The target is a type II toxin-antitoxin system RelE/ParE family toxin from Nocardia.

Target sequence: MRLEFAKAELRSLWESEAFRINGLAPETVTAFRRKVQLLEAASSEMELRNFRSLNLEKLKGDRQGQYSIRLTRKWRLILQFETDDIGRTVLILELCDYH

Starting nanobody, numbered sequentially along the chain: EVQLVESGGGVVQPGGSLRLSCAASGSTSHVHFMAWYRQAPGKQRELVALINRDGTPLSADSVKGRFTISRVNAKDTVYLQMNSLRPEDTALYYCYMSRRERGKISRYWGQGTLVTVSS

Co-folded model of the target and the binder:
Amino acid sequence: MRLEFAKAELRSLWESEAFRINGLAPETVTAFRRKVQLLEAASSEMELRNFRSLNLEKLKGDRQGQYSIRLTRKWRLILQFETDDIGRTVLILELCDYH
Amino acid sequence: EVQLVESGGGVVQPGGSLRLSCAASGSTSHVHFMAWYRQAPGKQRELVALINRDGTPLSADSVKGRFTISRVNAKDTVYLQMNSLRPEDTALYYCYMSRRERGKISRYWGQGTLVTVSS
């Protein structure tokens, strides 16, 4: 899928191997890059269901219409999926602490 | 400027094994990841397995434990070891390479190698 980022720091984390976010452990950065790579490689959210280690979940309440994937036990990545004339796009919204 | 050539496809009985190879020519610097995709007749192309730059593999659940993607150091070659093959694995298998240089992504596809699983 085409990747879009809602936050410049997430885009920088994806695009630059040297970029770091304060308070984010190296294993979380590694998981982010590996799982965003999978989002890019997959053609749709339906295909992501073939990778249960992602823990793709549809969110409710204030986040209705959004999805999450698990990066680590502590961190999730919040997503939204859109279709346009050029295909399916995943919008990477934010990195969320899971408590 | 990158060309990918697949080999190792063929006809095999259910429960059999095949090893697909993909040789890259042109350049291996700045490889972002390599992958195998497949397309069965009348279906969309699907991701089967990928291997990232650090050599960490990932496989789709439908082939997990049966298919293993690997990459040989010092060669621009990626493999797909396919064990316990089933008729539903019948497809045209494509090698894929993504390169990433200075934020630019370049994508390369092979021509595909046919795998047929039938009795």

All structures and binding outcomes described here are computed predictions, and none comes from an experiment.

The first mutant is Pro57Ala, in the binder's CDR2, where the proline has no lasting contact with the target. The change is predicted to weaken binding. Alanine makes no steady contact either, but binder His32 loses its backbone hydrogen bond to target Gln37, and binder Leu58 comes away from target Phe51. The rigid proline may help hold the starting loop in shape.

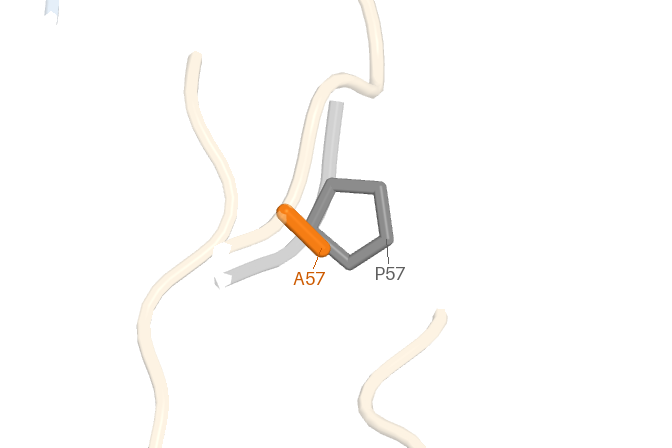
Pro57Ala, with the old side chain gray and the new one orange; target residues, blue in close-ups, are too distant to appear here. The close-ups each come from a single predicted structure, whose polar contacts are dashed; only those that persist from model to model count as bonds in the text.

Leu50Tyr + Leu58Pro replaces two CDR2 leucines. Both lie against target Leu38, and Leu58 also meets target Phe51. Predicted binding weakens sharply, and the complex has no reliable modelled arrangement. Tyrosine might crowd this hydrophobic patch, or proline might distort the backbone, but their effects cannot be separated.

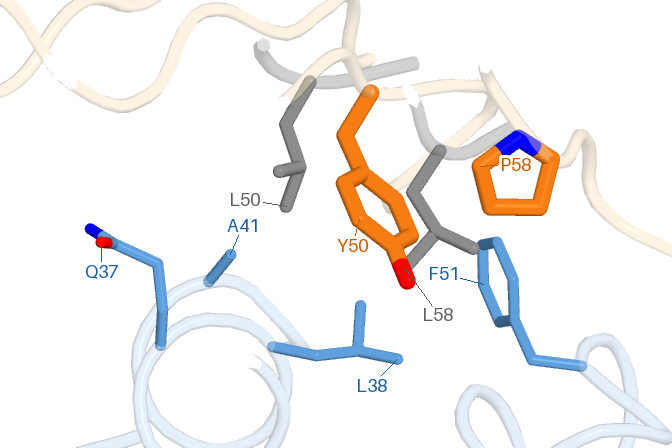
Leu50Tyr + Leu58Pro, with target Gln37, Leu38, Ala41 and Phe51.

In Leu50Trp + Ile105Phe, aromatic rings replace the leucine on target Leu38 and a CDR3 isoleucine that grazes target Glu40. The pair is predicted to weaken binding greatly, leaving no trustworthy structure to inspect. A large ring at binder position 50 is common to this mutant and the previous one, which suggests limited room there.

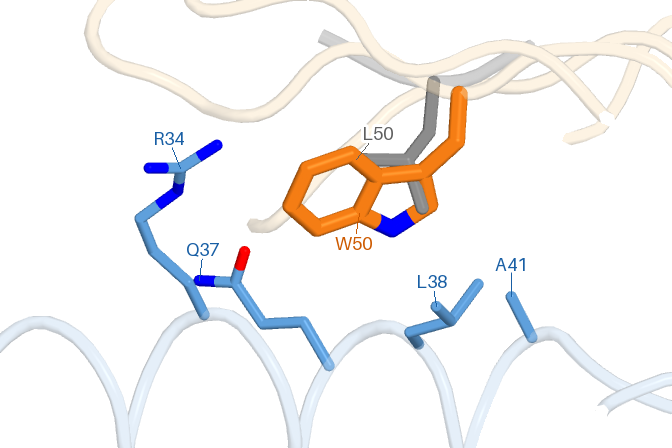
Leu50Trp, with target Arg34, Gln37, Leu38 and Ala41.

Phe33Ile changes a CDR1 residue whose ring rests on Gln37 and Ala41, one turn apart on a target helix. This change alone is predicted to weaken binding severely, and the nanobody can no longer be placed with confidence. A shorter, branched side chain probably cannot cover the helix surface as the flat ring does.

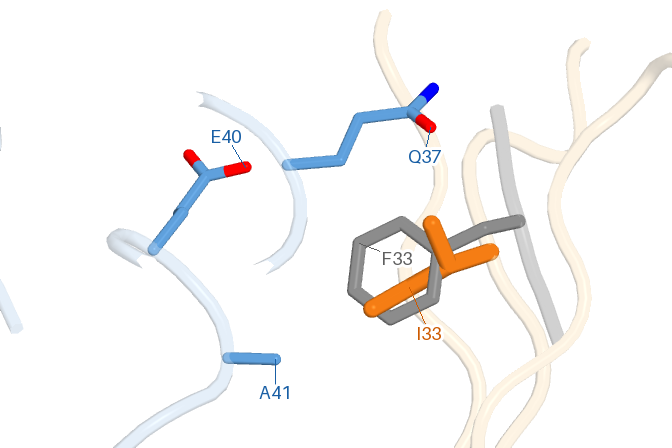
Phe33Ile, with target Gln37, Glu40 and Ala41.

Asp54Glu + Leu58Asp is again made on the starting design. Binder Asp54 forms a salt bridge with target Arg34, while Leu58 sits against target Leu38 and Phe51. The mutant is predicted to strengthen binding and becomes the best design so far. Asp58 takes over the salt bridge to Arg34 and still touches Leu38, whereas Glu54 has no steady partner and binder Thr56 loses its hydrogen bond to Arg34. Position 58 may be the better place from which to offer this arginine a negative charge, although neither change is tested alone.

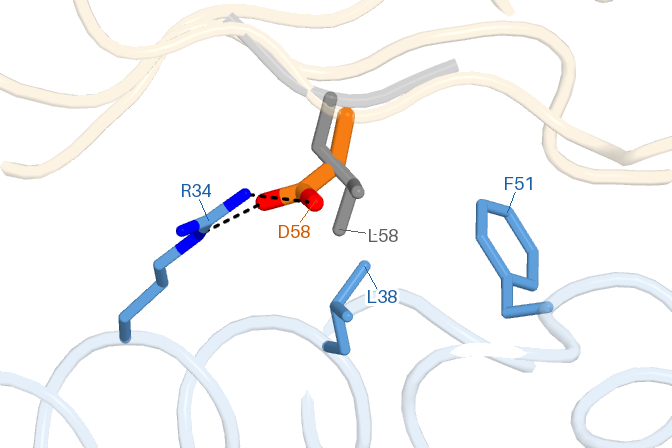
Leu58Asp, with target Arg34, Leu38 and Phe51.

Next comes Leu50His + Ser59Thr + Ser98Gly + Ile105Ser. Binder Leu50 contacts target Leu38, Ser59 brushes target Asn50 and Phe51, and Ser98 and Ile105 only just reach target Glu40. Together the changes are predicted to weaken binding greatly. His50 meets both Leu38 and Phe51, and Ser105 hydrogen-bonds to Glu40. However, binder Asp58 loses its salt bridge to target Arg34 while gaining a hydrogen bond to target Ser53, and binder His32 and Leu47 lose their packing against target Trp14 and Ala41, respectively. The new contacts apparently fail to make up for those disturbed elsewhere.

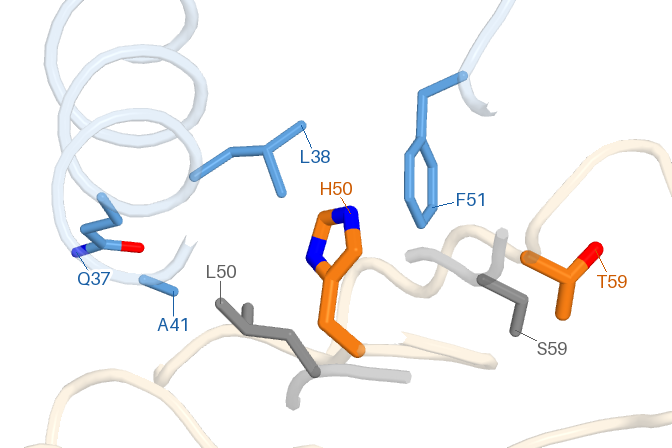
Leu50His + Ser59Thr, with target Gln37, Leu38, Ala41 and Phe51.

Asp58Tyr replaces the binder aspartate that pairs with target Arg34 and touches target Leu38. Computed binding weakens drastically, and no dependable bound structure emerges. Because this is a single change, it shows that position 58 matters, most likely through its charge, though the added bulk could contribute.

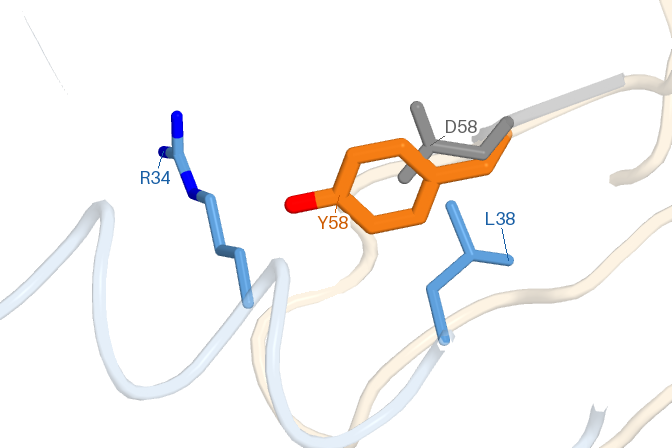
Asp58Tyr, with target Arg34 and Leu38.

Asp58Glu lengthens that same partner of target Arg34 and Leu38 by one carbon. Predicted binding is essentially unchanged, and the aspartate stays. Glutamate reproduces both the salt bridge and the packing, so the carboxylate seems more important than its exact reach.

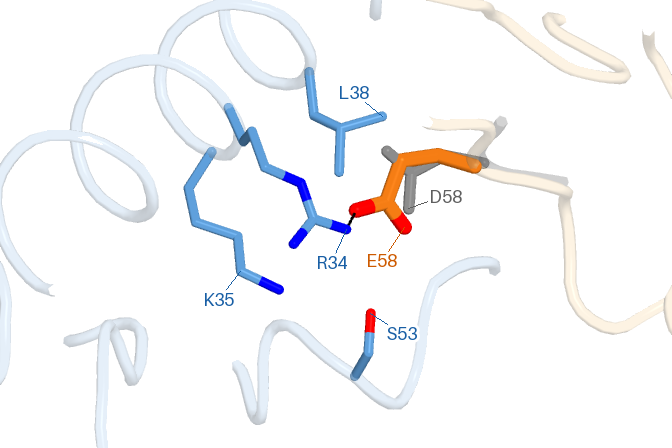
Asp58Glu, with target Arg34, Lys35, Leu38 and Ser53.

Pro57Glu + Asp58Trp + Ser59Arg + Arg100Lys alters that aspartate and its two neighbours, of which Pro57 skims target Arg34 and Ser59 skims target Asn50 and Phe51. In CDR3, Arg100 lies along target Trp14 and Glu15 and hydrogen-bonds to the Trp14 backbone. The combination is predicted to weaken binding. Trp58 spreads over target Arg34, Lys35, Leu38, Phe51 and Leu54, its neighbours remain peripheral, and Lys100 keeps only the Trp14 contacts. Broad packing may be a poor substitute for the salt bridge. Binder Glu54 also comes close to target Glu17, a possible source of repulsion.

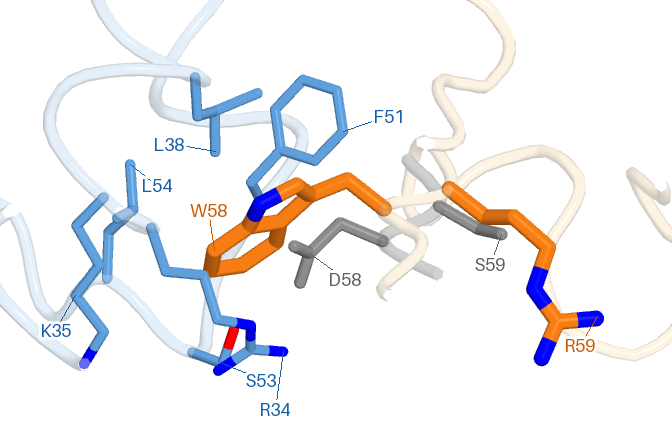
Asp58Trp + Ser59Arg, with target Arg34, Lys35, Leu38, Phe51, Ser53 and Leu54.

Phe33Tyr + Arg53Lys adds a hydroxyl to the ring on target Gln37 and Ala41, and swaps a CDR2 arginine that by now hardly reaches target Glu17. This mutant is predicted to strengthen binding, and both changes are carried forward. Tyr33 preserves the ring's packing and adds a hydrogen bond to target Glu40, while Lys53 forms a salt bridge with Glu17. Each gives an acidic target residue a suitable partner, so either or both could account for the gain.

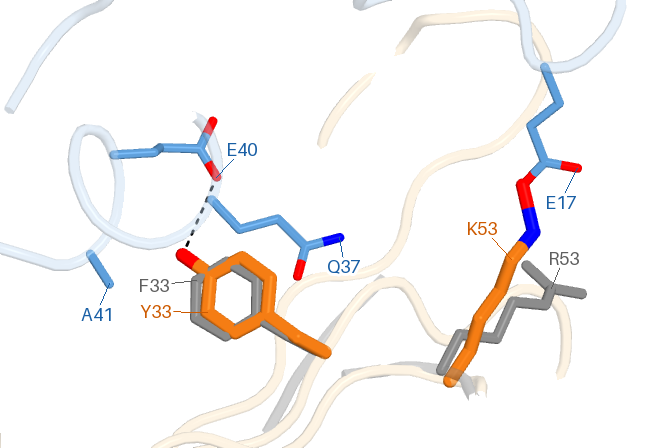
Phe33Tyr + Arg53Lys, with target Glu17, Gln37, Glu40 and Ala41.

Asp58Glu returns on this new background, where the aspartate still engages target Arg34 and Leu38. Binding is predicted to stay about level, so Asp58 is retained. Glutamate again makes the same contacts, supporting the idea that either acid can serve.

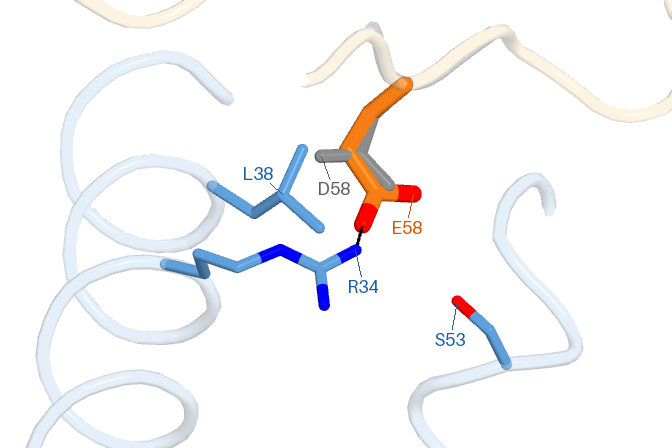
Asp58Glu, with target Arg34, Leu38 and Ser53.

Arg100Leu replaces the CDR3 arginine that hydrogen-bonds to the backbone of target Trp14. The change is predicted to strengthen binding and joins the best design so far. Leucine makes only glancing contact with Trp14, while binder Leu50 regains packing against target Leu38. These contacts do not readily explain the gain, though a nonpolar side chain may be easier to accommodate beside the tryptophan than a charged one.

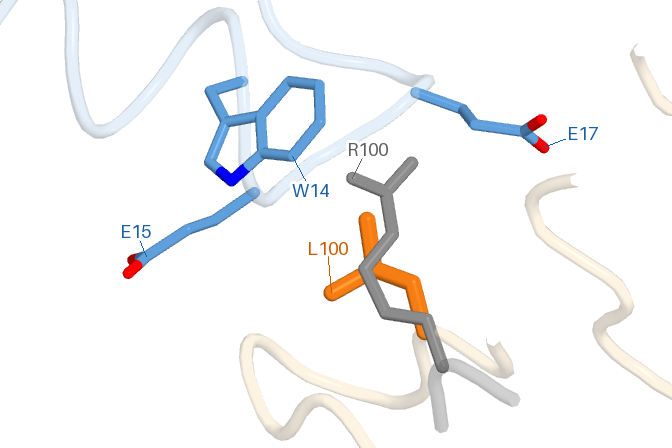
Arg100Leu, with target Trp14, Glu15 and Glu17.

Glu101Ile changes the adjacent CDR3 residue, which has no persistent contact with the target. Predicted binding hardly moves, and the change is not kept. Isoleucine finds no partner either, so this position probably lies outside the working interface.

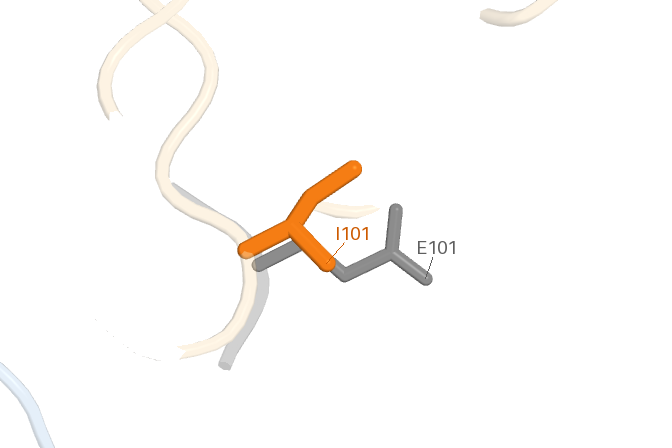
Glu101Ile, with no target residue near enough to be drawn.

Tyr33Asn + Ile105Tyr replaces the ring that covers target Gln37 and Ala41 and bonds to Glu40, along with an isoleucine at the fringe of target Trp14 and Glu40. A large weakening of binding is predicted, with no credible placement of the nanobody. Losing the ring is the likelier cause, given the similar result for Phe33Ile, but Tyr105 cannot be ruled out.

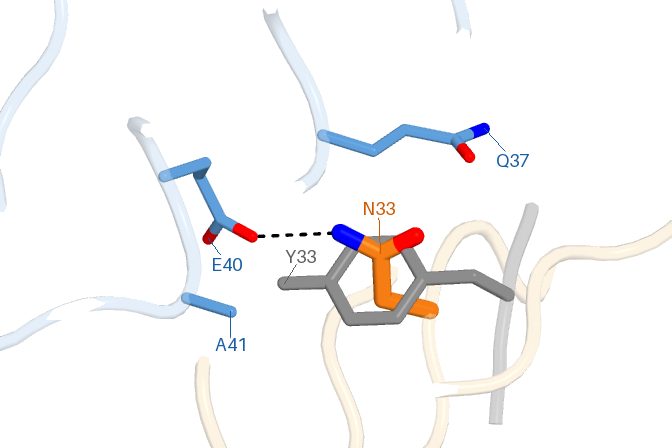
Tyr33Asn, with target Gln37, Glu40 and Ala41.

His32Lys + Thr56Gly + Pro57Ala + Ile105Thr spans all three CDRs. Binder His32 contacts target Trp14 and Gln37, with hydrogen bonds to the latter. Thr56 leans on target Arg34, Pro57 grazes it, and Ile105 lightly touches target Trp14 and Glu40. The set is predicted to strengthen binding, and all four changes are kept.

Lys32 lies against Trp14 and hydrogen-bonds to its backbone, while Thr105 stays marginal. The backbones of Gly56 and Ala57 now hydrogen-bond to Gln37 and Arg34, respectively, and binder Asn52 also engages Gln37. Pro57Ala alone was unfavourable in the starting design, so its effect seems to depend on context. Perhaps a neighbouring glycine lets the freed loop settle against the helix, but no single change can be credited.

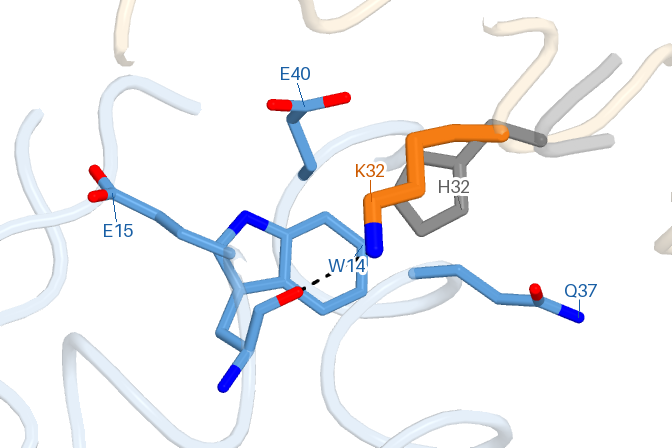
His32Lys, with target Trp14, Glu15, Gln37 and Glu40.

Asn52Pro changes the CDR2 asparagine that now both touches and hydrogen-bonds to target Gln37. It is predicted to weaken binding. Proline keeps the packing but cannot donate a hydrogen bond. Binder Gly56 also loses its bond to Gln37, and Asp58 loses a salt bridge it has acquired with target Lys35, suggesting that the disturbance spreads along the loop.

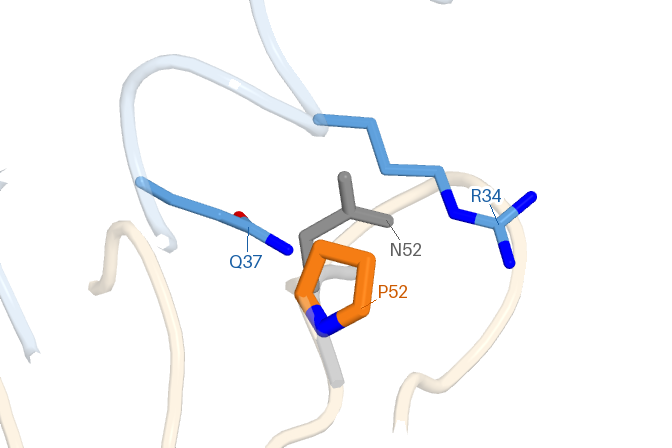
Asn52Pro, with target Arg34 and Gln37.

Tyr33Phe + Leu50Pro + Gly56Tyr + Asp58Tyr changes four residues facing the same target helix. Tyr33 covers target Gln37, Glu40 and Ala41, hydrogen-bonding to the latter two; Leu50 meets Gln37 and Leu38; and Gly56 bonds to Gln37. Asp58 pairs with target Arg34 and Lys35 and touches Leu38 and Phe51. Binding is predicted to weaken. All four new residues pack against the target, but the hydrogen bonds and salt bridges at these positions disappear, as do the bonds from binder Asn52 and Ala57. Packing alone seems unable to replace this polar network. Why the penalty is milder than for Asp58Tyr alone is unclear, though the background differs.

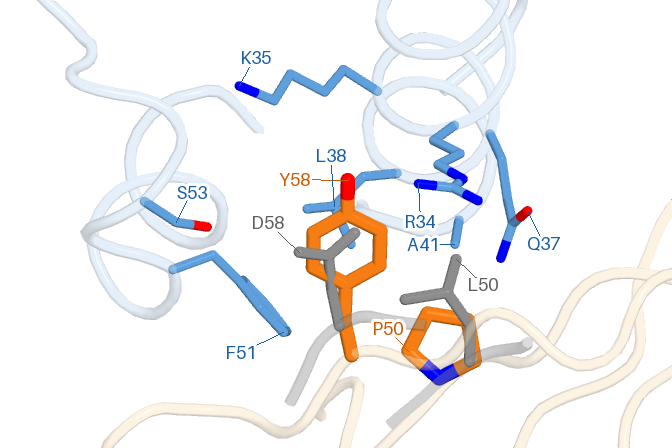
Asp58Tyr + Leu50Pro, with target Arg34, Lys35, Gln37, Leu38, Ala41 and Phe51.

Leu50Thr puts a smaller residue in place of the leucine on target Gln37 and Leu38. Predicted binding is much the same, and leucine remains. Threonine only brushes those residues and target Ala41. Binder Ala57 loses its bond to target Arg34, and Asp58 trades packing on target Phe51 for packing on Arg34. Position 50 apparently tolerates being underfilled better than it tolerates a ring.

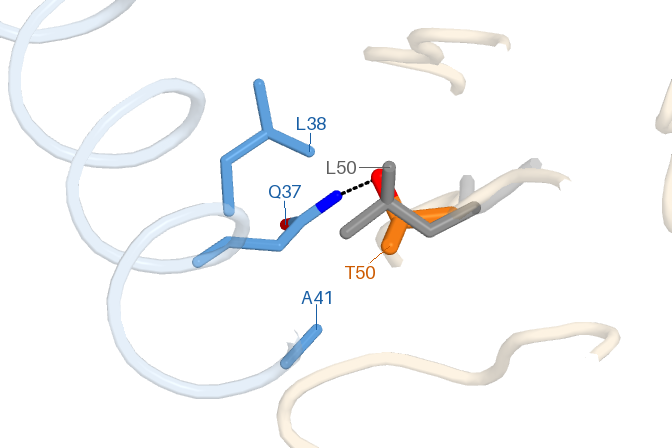
Leu50Thr, with target Gln37, Leu38 and Ala41.

Tyr33His + Lys53Pro replaces the tyrosine on target Gln37, Glu40 and Ala41, together with a lysine that no longer has a steady target partner. The pair is predicted to weaken binding. His33 reaches only Gln37, Pro53 makes no lasting contact, and binder Asn52 and Gly56 lose their hold on Gln37. The smaller ring probably covers too little of the helix, and proline may also reshape CDR2.

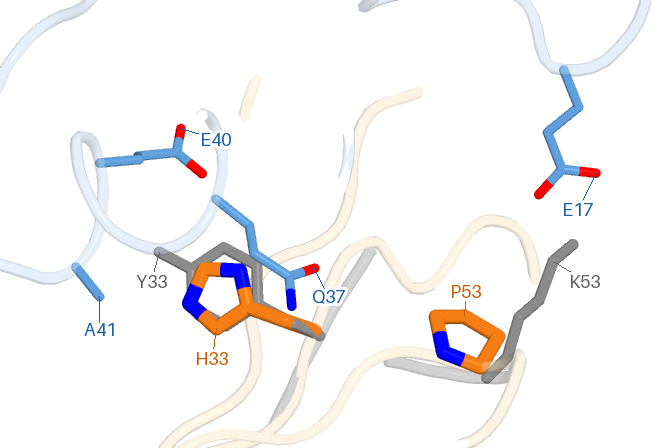
Tyr33His + Lys53Pro, with target Glu17, Gln37, Glu40 and Ala41.

The best design overall carries His32Lys + Phe33Tyr + Arg53Lys + Asp54Glu + Thr56Gly + Pro57Ala + Leu58Asp + Arg100Leu + Ile105Thr. It is predicted to bind far more strongly than the starting nanobody, and its interface is modelled with confidence.

Final sequence: EVQLVESGGGVVQPGGSLRLSCAASGSTSHVKYMAWYRQAPGKQRELVALINKEGGADSADSVKGRFTISRVNAKDTVYLQMNSLRPEDTALYYCYMSRLERGKTSRYWGQGTLVTVSS

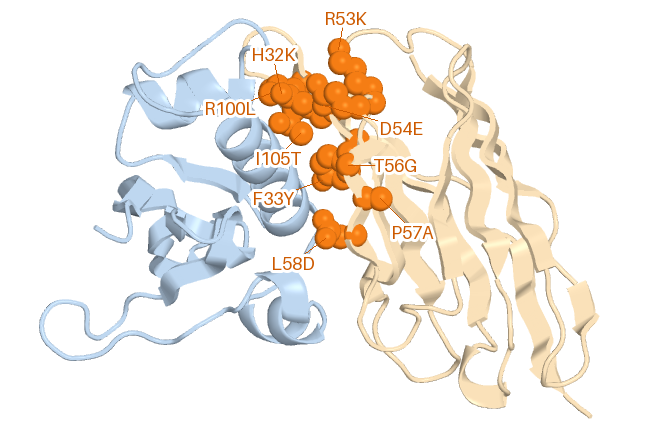
The final complex, with the target pale blue, the binder pale orange and the side chains that differ from the start as orange spheres.

The predictions favor a binder that covers the target helix from Arg34 to Ala41 with both packing and polar contacts. At binder position 33 they favor a six-membered aromatic ring, with tyrosine able to add a hydrogen bond to target Glu40. At position 58 they favor an acid, aspartate or glutamate, facing target Arg34 and nearby Lys35. Position 50 suits a modest side chain such as leucine or threonine, and Asn52 supplies a hydrogen bond to target Gln37. Gly56 and Ala57 add backbone bonds to the helix and Lys32 reaches target Trp14, though these are supported only as part of a group. Beside Trp14, leucine is preferred to arginine at binder position 100.

The binder's framework carries the rest of the modelled interface: Tyr37 bonds to the backbone of target Ala41, Leu47 and Ala60 rest on target Phe51, and Asp61 forms a salt bridge with target Arg52. These positions are never varied, so their preferences remain untested. The predictions argue against shrinking or removing the ring at 33, exchanging the acid at 58 for an aromatic residue, and putting proline at 52. Rings at 50 or 105 and new prolines elsewhere in CDR2 also look unfavourable, although that evidence comes only from mutants with several changes.